Side-chain changes in a minibinder against a bacterial methyltransferase domain

The target is a methyltransferase domain-containing protein from Pseudomonadota. Its site is a largely helical surface where exposed nonpolar side chains lie among charged ones. The binder is a three-helix protein of 72 residues. All structures here are models, and every effect on binding is a prediction drawn from them.

Target sequence: MSTTAASKSQSSHFDQAAADWDQRPTSQQLMVVPSRLMAEVAFGIDDRVLDLGAGTGLLATAIASKVTQVTAIDMSEPMLAVLDAKGHANIRTVLGNVAQYSKEHLGQYSAIVSCMVLHHIPDTAETFRALADLLQPGGRIALVDLFAEDGTFHGTPEENAEKGVQHHGFDPEALRALAAEVGLVDIKFQPIAEVQQRNGRAYPLFLMTGHLR

Starting binder sequence: SSENESPQERFDRLFIEEFRKFLEEARRRAEENGESLEDEIDASFFDFLDFFYDSYYDDFPEDFASFFGSFF

The two are predicted to dock like this:
Amino acid sequence: MSTTAASKSQSSHFDQAAADWDQRPTSQQLMVVPSRLMAEVAFGIDDRVLDLGAGTGLLATAIASKVTQVTAIDMSEPMLAVLDAKGHANIRTVLGNVAQYSKEHLGQYSAIVSCMVLHHIPDTAETFRALADLLQPGGRIALVDLFAEDGTFHGTPEENAEKGVQHHGFDPEALRALAAEVGLVDIKFQPIAEVQQRNGRAYPLFLMTGHLR
Amino acid sequence: SSENESPQERFDRLFIEEFRKFLEEARRRAEENGESLEDEIDASFFDFLDFFYDSYYDDFPEDFASFFGSFF
Repeated sequence: MSTTAASKSQSSHFDQAAADWDQRPTSQQLMVVPSRLMAEVAFGIDDRVLDLGAGTGLLATAIASKVTQVTAIDMSEPMLAVLDAKGHANIRTVLGNVAQYSKEHLGQYSAIVSCMVLHHIPDTAETFRALADLLQPGGRIALVDLFAEDGTFHGTPEENAEKGVQHHGFDPEALRALAAEVGLVDIKFQPIAEVQQRNGRAYPLFLMTGHLR
Repeated sequence: SSENESPQERFDRLFIEEFRKFLEEARRRAEENGESLEDEIDASFFDFLDFFYDSYYDDFPEDFASFFGSFF
């Protein structure tokens, strides 16, 4: 294997990622998530939904057909440009940090969803506080992410650092405690999918649901 | 001014500039094939990412790691 790119670890990682995208990259394996999430969490025309870390719109585009408005927030302008180009009139993209966004948008959402984003955000407690601030009373969460894993999902420790990984998945009881601290109740975890990585291992994902009192 | 543009801002700008060119082609293909623009974008997006990587990786190795990590 040639490592001819400018950075050994980055070059090797991106060259392999590019070669595998037609062979079921993580993003393609996640395509089952929206329908499975929506089978567990009903959305209707009265819902105003925030997609945290929306990327190119895996969840947002699927949910947009059921609701009046989806707000798709992400820190990546390129990701949001791709999502915008898909032409969904009721998806509004927001470039920004959810913690800052929450300070100016209190109580505006009936539901918040995410997929594979929480483990990239350093301060999980601050994130849950922001989610609770953004939700109207009775508003719901439906968050998809990795069960706690040994760090191998994203590759080597060096690759984890380069990819901005902040958590190697989550222990459900730790997340339940953080959610409870901010007023989320009826917290449930269930397996929703798994992702097979190039190391041959399958990594389970949870769906975490609950609502603000 | 360009002197105030961070490396991340330059990466984002170049991505969006190249993506716009990709969109022009995607729009033509969607019209020719009678398919939605969204379907055409989804069908060829990873080819666009390969092109962008090959064209710009050496200029932005850290920005690529952060950006592409969301896909893998």

The binder's first two helices initially cover the target's Pro78, Ala81, Val82 and Ala85, flanked by Glu77 and Lys86, while its third reaches Met79 and Glu162. Each mutant is made from, and compared with, the best design so far, called the template. Changes are always made in the binder.

The first mutant has leucine in place of Phe19, which rests on the target's Val82 and Ala85, and histidine in place of Tyr53, which meets the target's Phe14. The pair is computed to be strongly unfavorable. The binder shifts, Leu19 trades Ala85 for Ala81, and His53 finds no stable partner. Reduced nonpolar coverage is a plausible cause, though either change could be responsible.

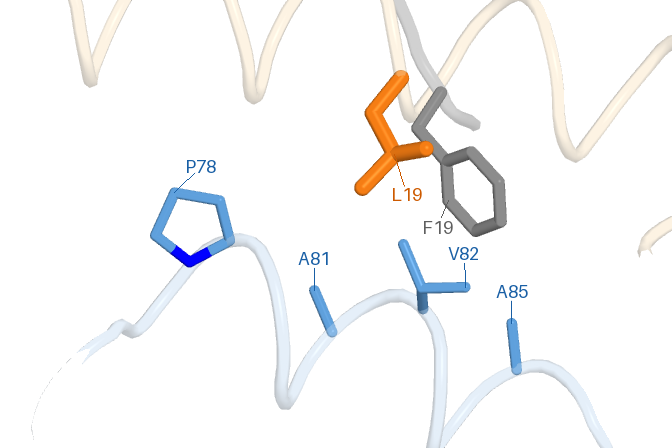
Leucine in place of Phe19 beside the target's Ala81, Val82 and Ala85, with the old side chain gray, the new one orange and target residues blue. Dashes in these pictures mark polar contacts in a single prediction; the text counts only contacts that most of the models share.

Tryptophan in place of Phe64 enlarges a third-helix residue that has no lasting contact with the target. The computed effect is neutral. The larger ring also stays unengaged, so it probably adds little buried surface.

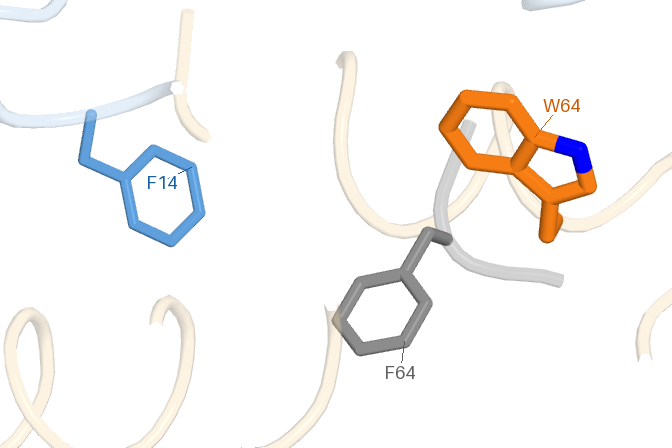
Tryptophan in place of Phe64, with the target's Phe14.

Serine in place of Pro61 alters another residue of that helix without a steady partner. This too is computed to be neutral. Serine gains no contact, and the rigidity of proline appears dispensable here.

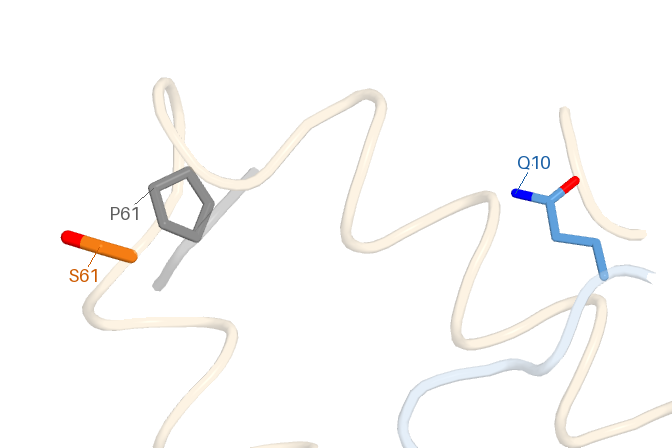
Serine in place of Pro61, with the target's Gln10.

Another mutant combines glutamine in place of Ile41, which lies against the target's Ala85 and Lys86, with tyrosine in place of Phe71, which lies against Met79. The computed outcome is highly unfavorable. Tyr71 keeps Met79, but Gln41 only grazes Ala85, and in the shifted pose the binder's Glu38 loses its hydrogen bond to the target's His88. Both changes bring polar groups to nonpolar contacts, and either may be costly.

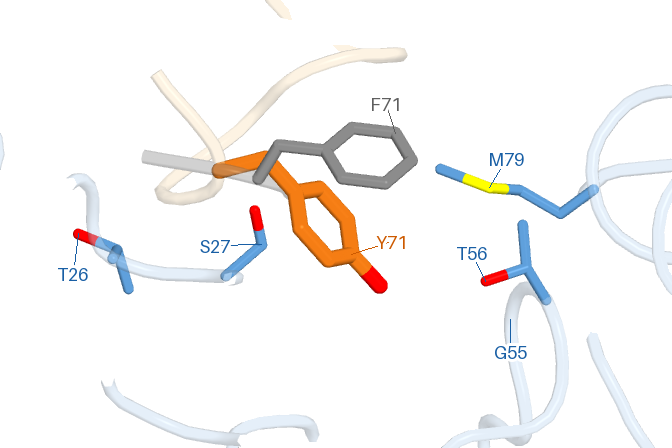
Tyrosine in place of Phe71, near the target's Thr26, Ser27, Thr56 and Met79.

Glutamate in place of Ile16 puts a charge where the binder touches the target's Glu77 and Ala81. On its own, this change is computed to be strongly unfavorable. Glu16 holds neither contact, probably because a carboxylate is repelled by Glu77 and is a poor cover for an alanine methyl group.

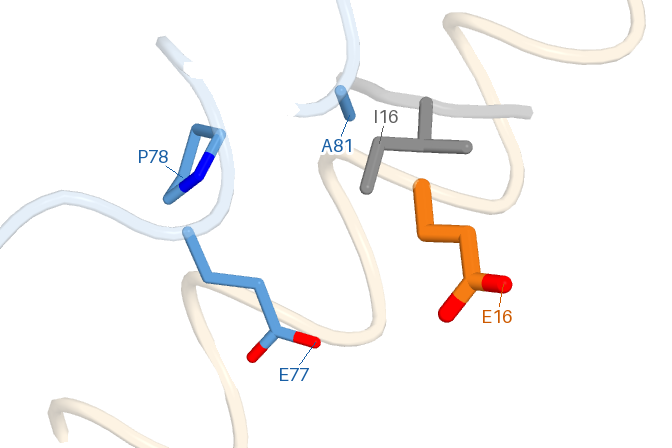
Glutamate in place of Ile16, with the target's Glu77, Pro78 and Ala81.

Serine in place of Phe15, whose ring covers the target's Pro78 and Val82, is paired with methionine in place of Glu62, which has no steady partner. Together they are computed to be very unfavorable. Ser15 scarcely reaches Pro78, Met62 remains unengaged, and the binder slips so that its Phe19 moves onto Pro78. The missing ring is the likelier cause, although it is not tested alone.

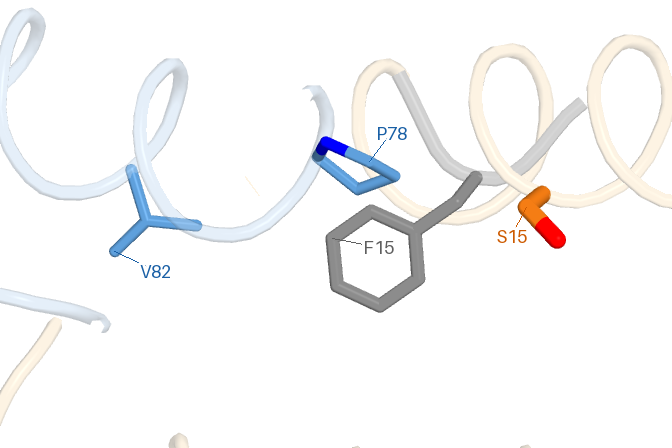
Serine in place of Phe15, with the target's Pro78 and Val82.

Alanine in place of Phe46 removes a ring from the target's Pro25, while lysine in place of Phe64 changes a residue without stable contacts. This mutant is computed to be unfavorable. Neither new side chain engages the target, and the pose moves. Lost packing at position 46 could explain the result, but the lysine may contribute.

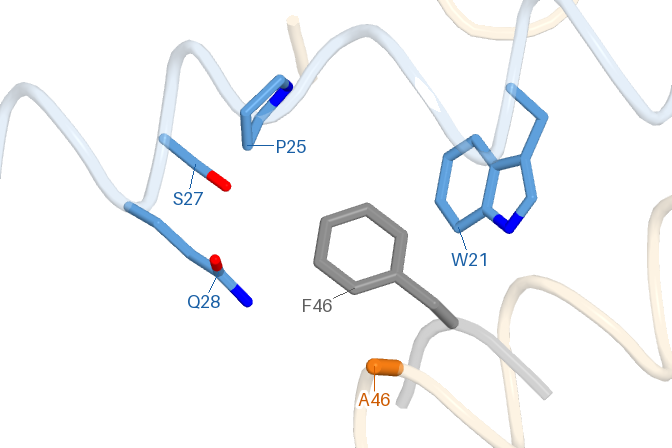
Alanine in place of Phe46, with the target's Trp21, Pro25, Ser27 and Gln28.

Glycine in place of Asp12, which touches the target's Pro78 and lies near the like charge of Glu77, accompanies isoleucine in place of Phe15, over Pro78 and Val82. The prediction is strongly unfavorable. Gly12 makes no lasting contact, Ile15 retains only Pro78, and the displaced binder loses its Ile16 contacts. Isoleucine may be too short to span the patch, and glycine may also weaken the helix.

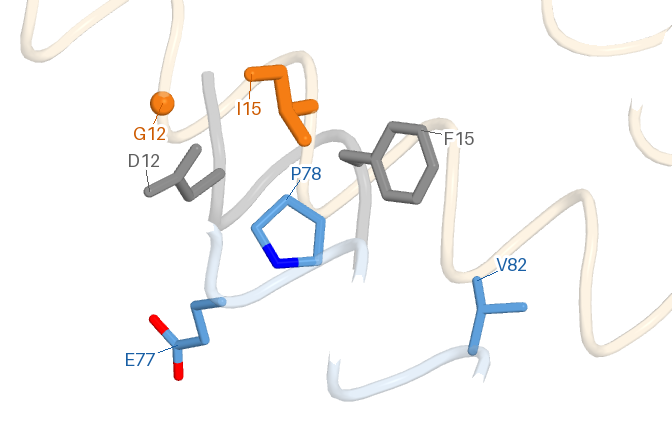
Isoleucine in place of Phe15 and glycine in place of Asp12, with the target's Glu77, Pro78 and Val82.

Asparagine in place of Asp12 revisits that position beside the target's Glu77 and Pro78, now with arginine in place of Ser66, which just brushes the target's Glu162. The combination is computed to be favorable and becomes the template. Asn12 keeps the Pro78 contact without the negative charge, while Arg66 lightly skirts the target from Ala161 to Gly164. Relief of repulsion with packing preserved is a reasonable explanation, but the credit cannot be divided between the changes.

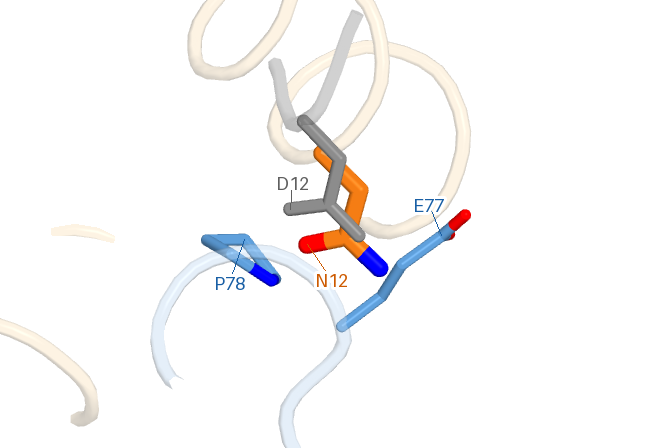
Asparagine in place of Asp12, with the target's Glu77 and Pro78.

On this template, leucine in place of Glu38 is combined with asparagine in place of Phe71. Glu38 touches the target's Lys86 and hydrogen-bonds to His88, while Phe71 meets Ser27 and Met79 and forms backbone hydrogen bonds with Thr26 and Ser27. The computed effect is strongly unfavorable. As the binder shifts, Leu38 keeps only Lys86 and Asn71 only Met79. The lost hydrogen bonds and the smaller, polar residue at position 71 may each matter.

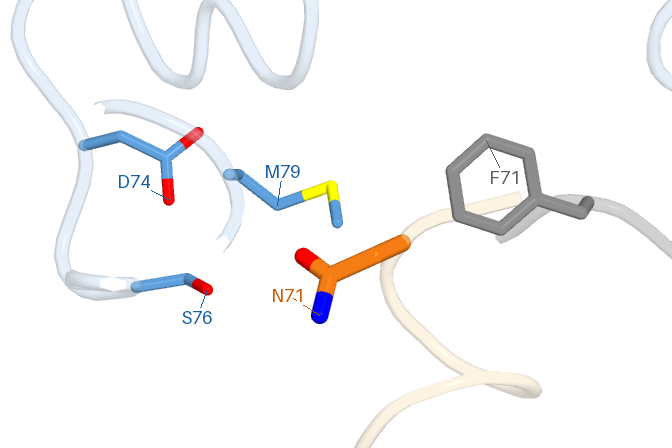
Asparagine in place of Phe71, with the old binder overlaid on the new pose near the target's Asp74, Ser76 and Met79.

Lysine in place of Ala65 adds a positive charge where the binder touches the target's Glu162. It is computed to make no appreciable difference, and the template stands. Lys65 does form a salt bridge with Glu162, but the cost of ordering and desolvating a long side chain may cancel the gain.

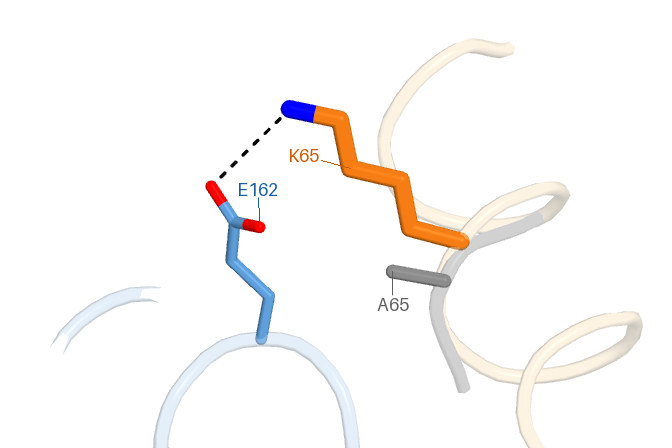
Lysine in place of Ala65, with the target's Glu162.

Leucine in place of Phe68 shrinks a residue that lacks a steady partner in the current template. The computed outcome is neutral. Leu68 settles against the target's Phe14, a contact that seems to add little.

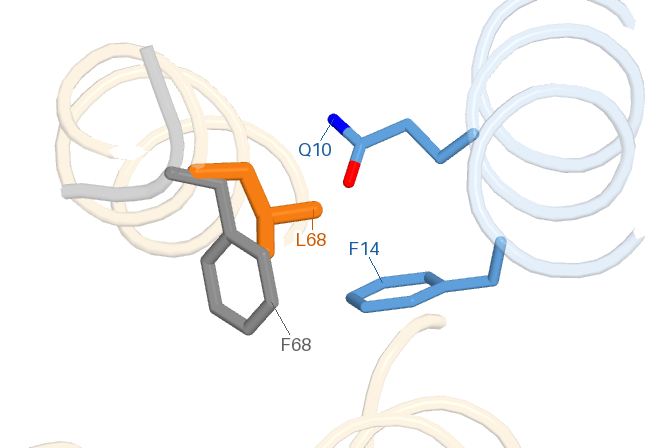
Leucine in place of Phe68, with the target's Gln10 and Phe14.

A further mutant carries methionine in place of Phe19, over the target's Val82 and Ala85, and leucine in place of Phe46, against Pro25 and Gln28. It is computed to be highly unfavorable. The pose changes, leaving Met19 with only Val82 and Leu46 on Arg24. As in the earlier mutants at these positions, smaller side chains may fail to replace a broad ring, though neither position is varied alone.

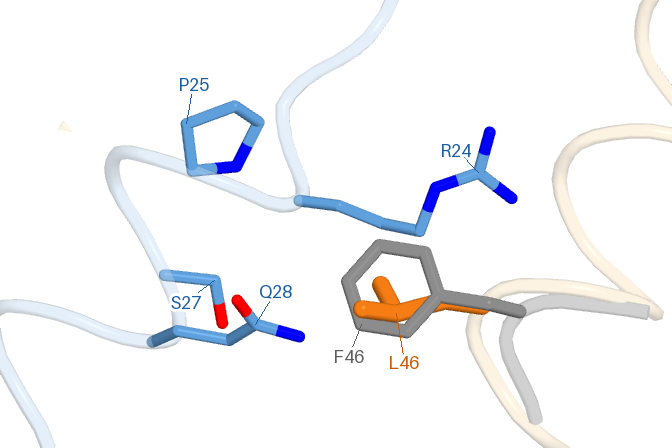
Leucine in place of Phe46, with the target's Arg24, Pro25, Ser27 and Gln28.

Phenylalanine in place of Ser70, which grazes the target's Ser27 and Met79, comes with glutamine in place of Phe72, which touches the target's Phe14 and Pro25 and makes a backbone hydrogen bond to Thr26. The net computed effect is negligible. Phe70 gains packing against Met79 and His120, while Gln72 keeps only the hydrogen bond, so gain and loss may balance.

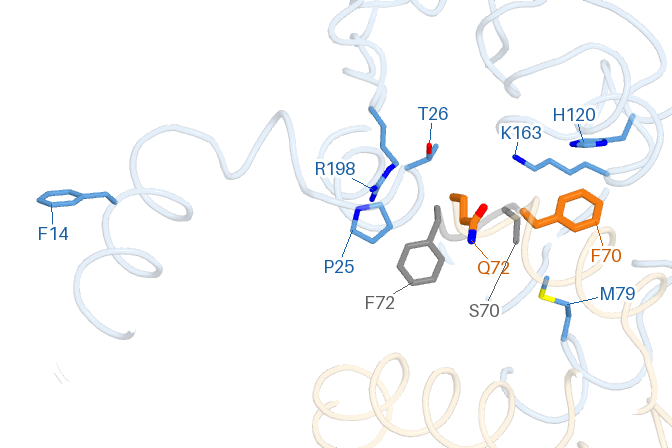
Phenylalanine in place of Ser70 and glutamine in place of Phe72, with the target's Phe14, Pro25, Thr26, Met79 and His120.

Methionine in place of Phe71 alters the residue that meets the target's Ser27 and Met79 and bonds through its backbone to Thr26 and Ser27. This single change is computed to be favorable and is kept. Met71 gives up those bonds, retains Met79 and reaches Gln23. The binder resettles, bringing its Phe46 against the target's Gln23 and Arg24. A flexible, nonpolar side chain may permit a fit that the rigid rings and polar asparagine do not.

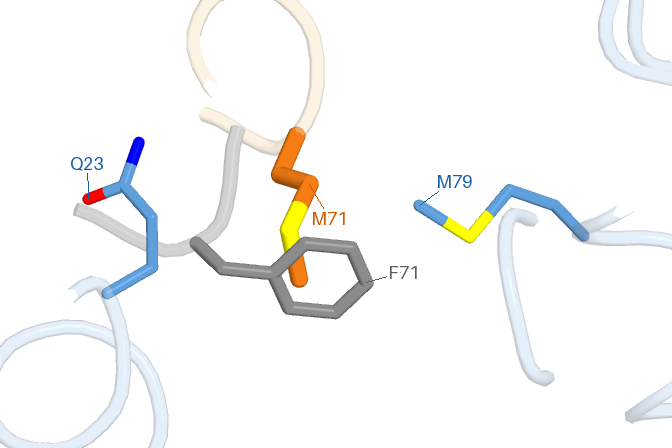
Methionine in place of Phe71, with the old binder overlaid on the new pose beside the target's Gln23 and Met79.

The best design thus carries Asn12, Arg66 and Met71. Its predicted binding is much more favorable than that of the starting design, and its interface is modeled with confidence.

Final binder sequence: SSENESPQERFNRLFIEEFRKFLEEARRRAEENGESLEDEIDASFFDFLDFFYDSYYDDFPEDFARFFGSMF

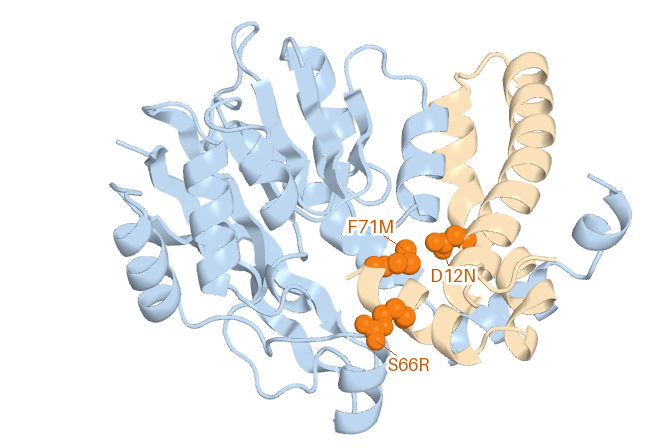
The final complex, with the target pale blue, the binder pale orange and side chains that differ from the start as orange spheres.

The predictions favor broad nonpolar coverage of the target's Pro78, Ala81, Val82 and Ala85, supplied by the binder's Phe15, Ile16, Phe19 and Ile41. They also favor a ring at position 46, a flexible nonpolar residue at 71 against Met79, and neutral asparagine at 12 together with arginine at 66. In the final model, polar binder residues border this core: Glu38 bonds to the target's His88, Asp42 pairs with Lys86, and Asp47 and Asp50 pair with Arg24. Positions 61, 64, 65 and 68 tolerate some variation without predicted gain. The models argue against negative charge near the target's Glu77, most directly at position 16, and, on the evidence of paired changes, against shrinking the rings at 15, 19 and 46 or placing polar side chains at 41 and 71.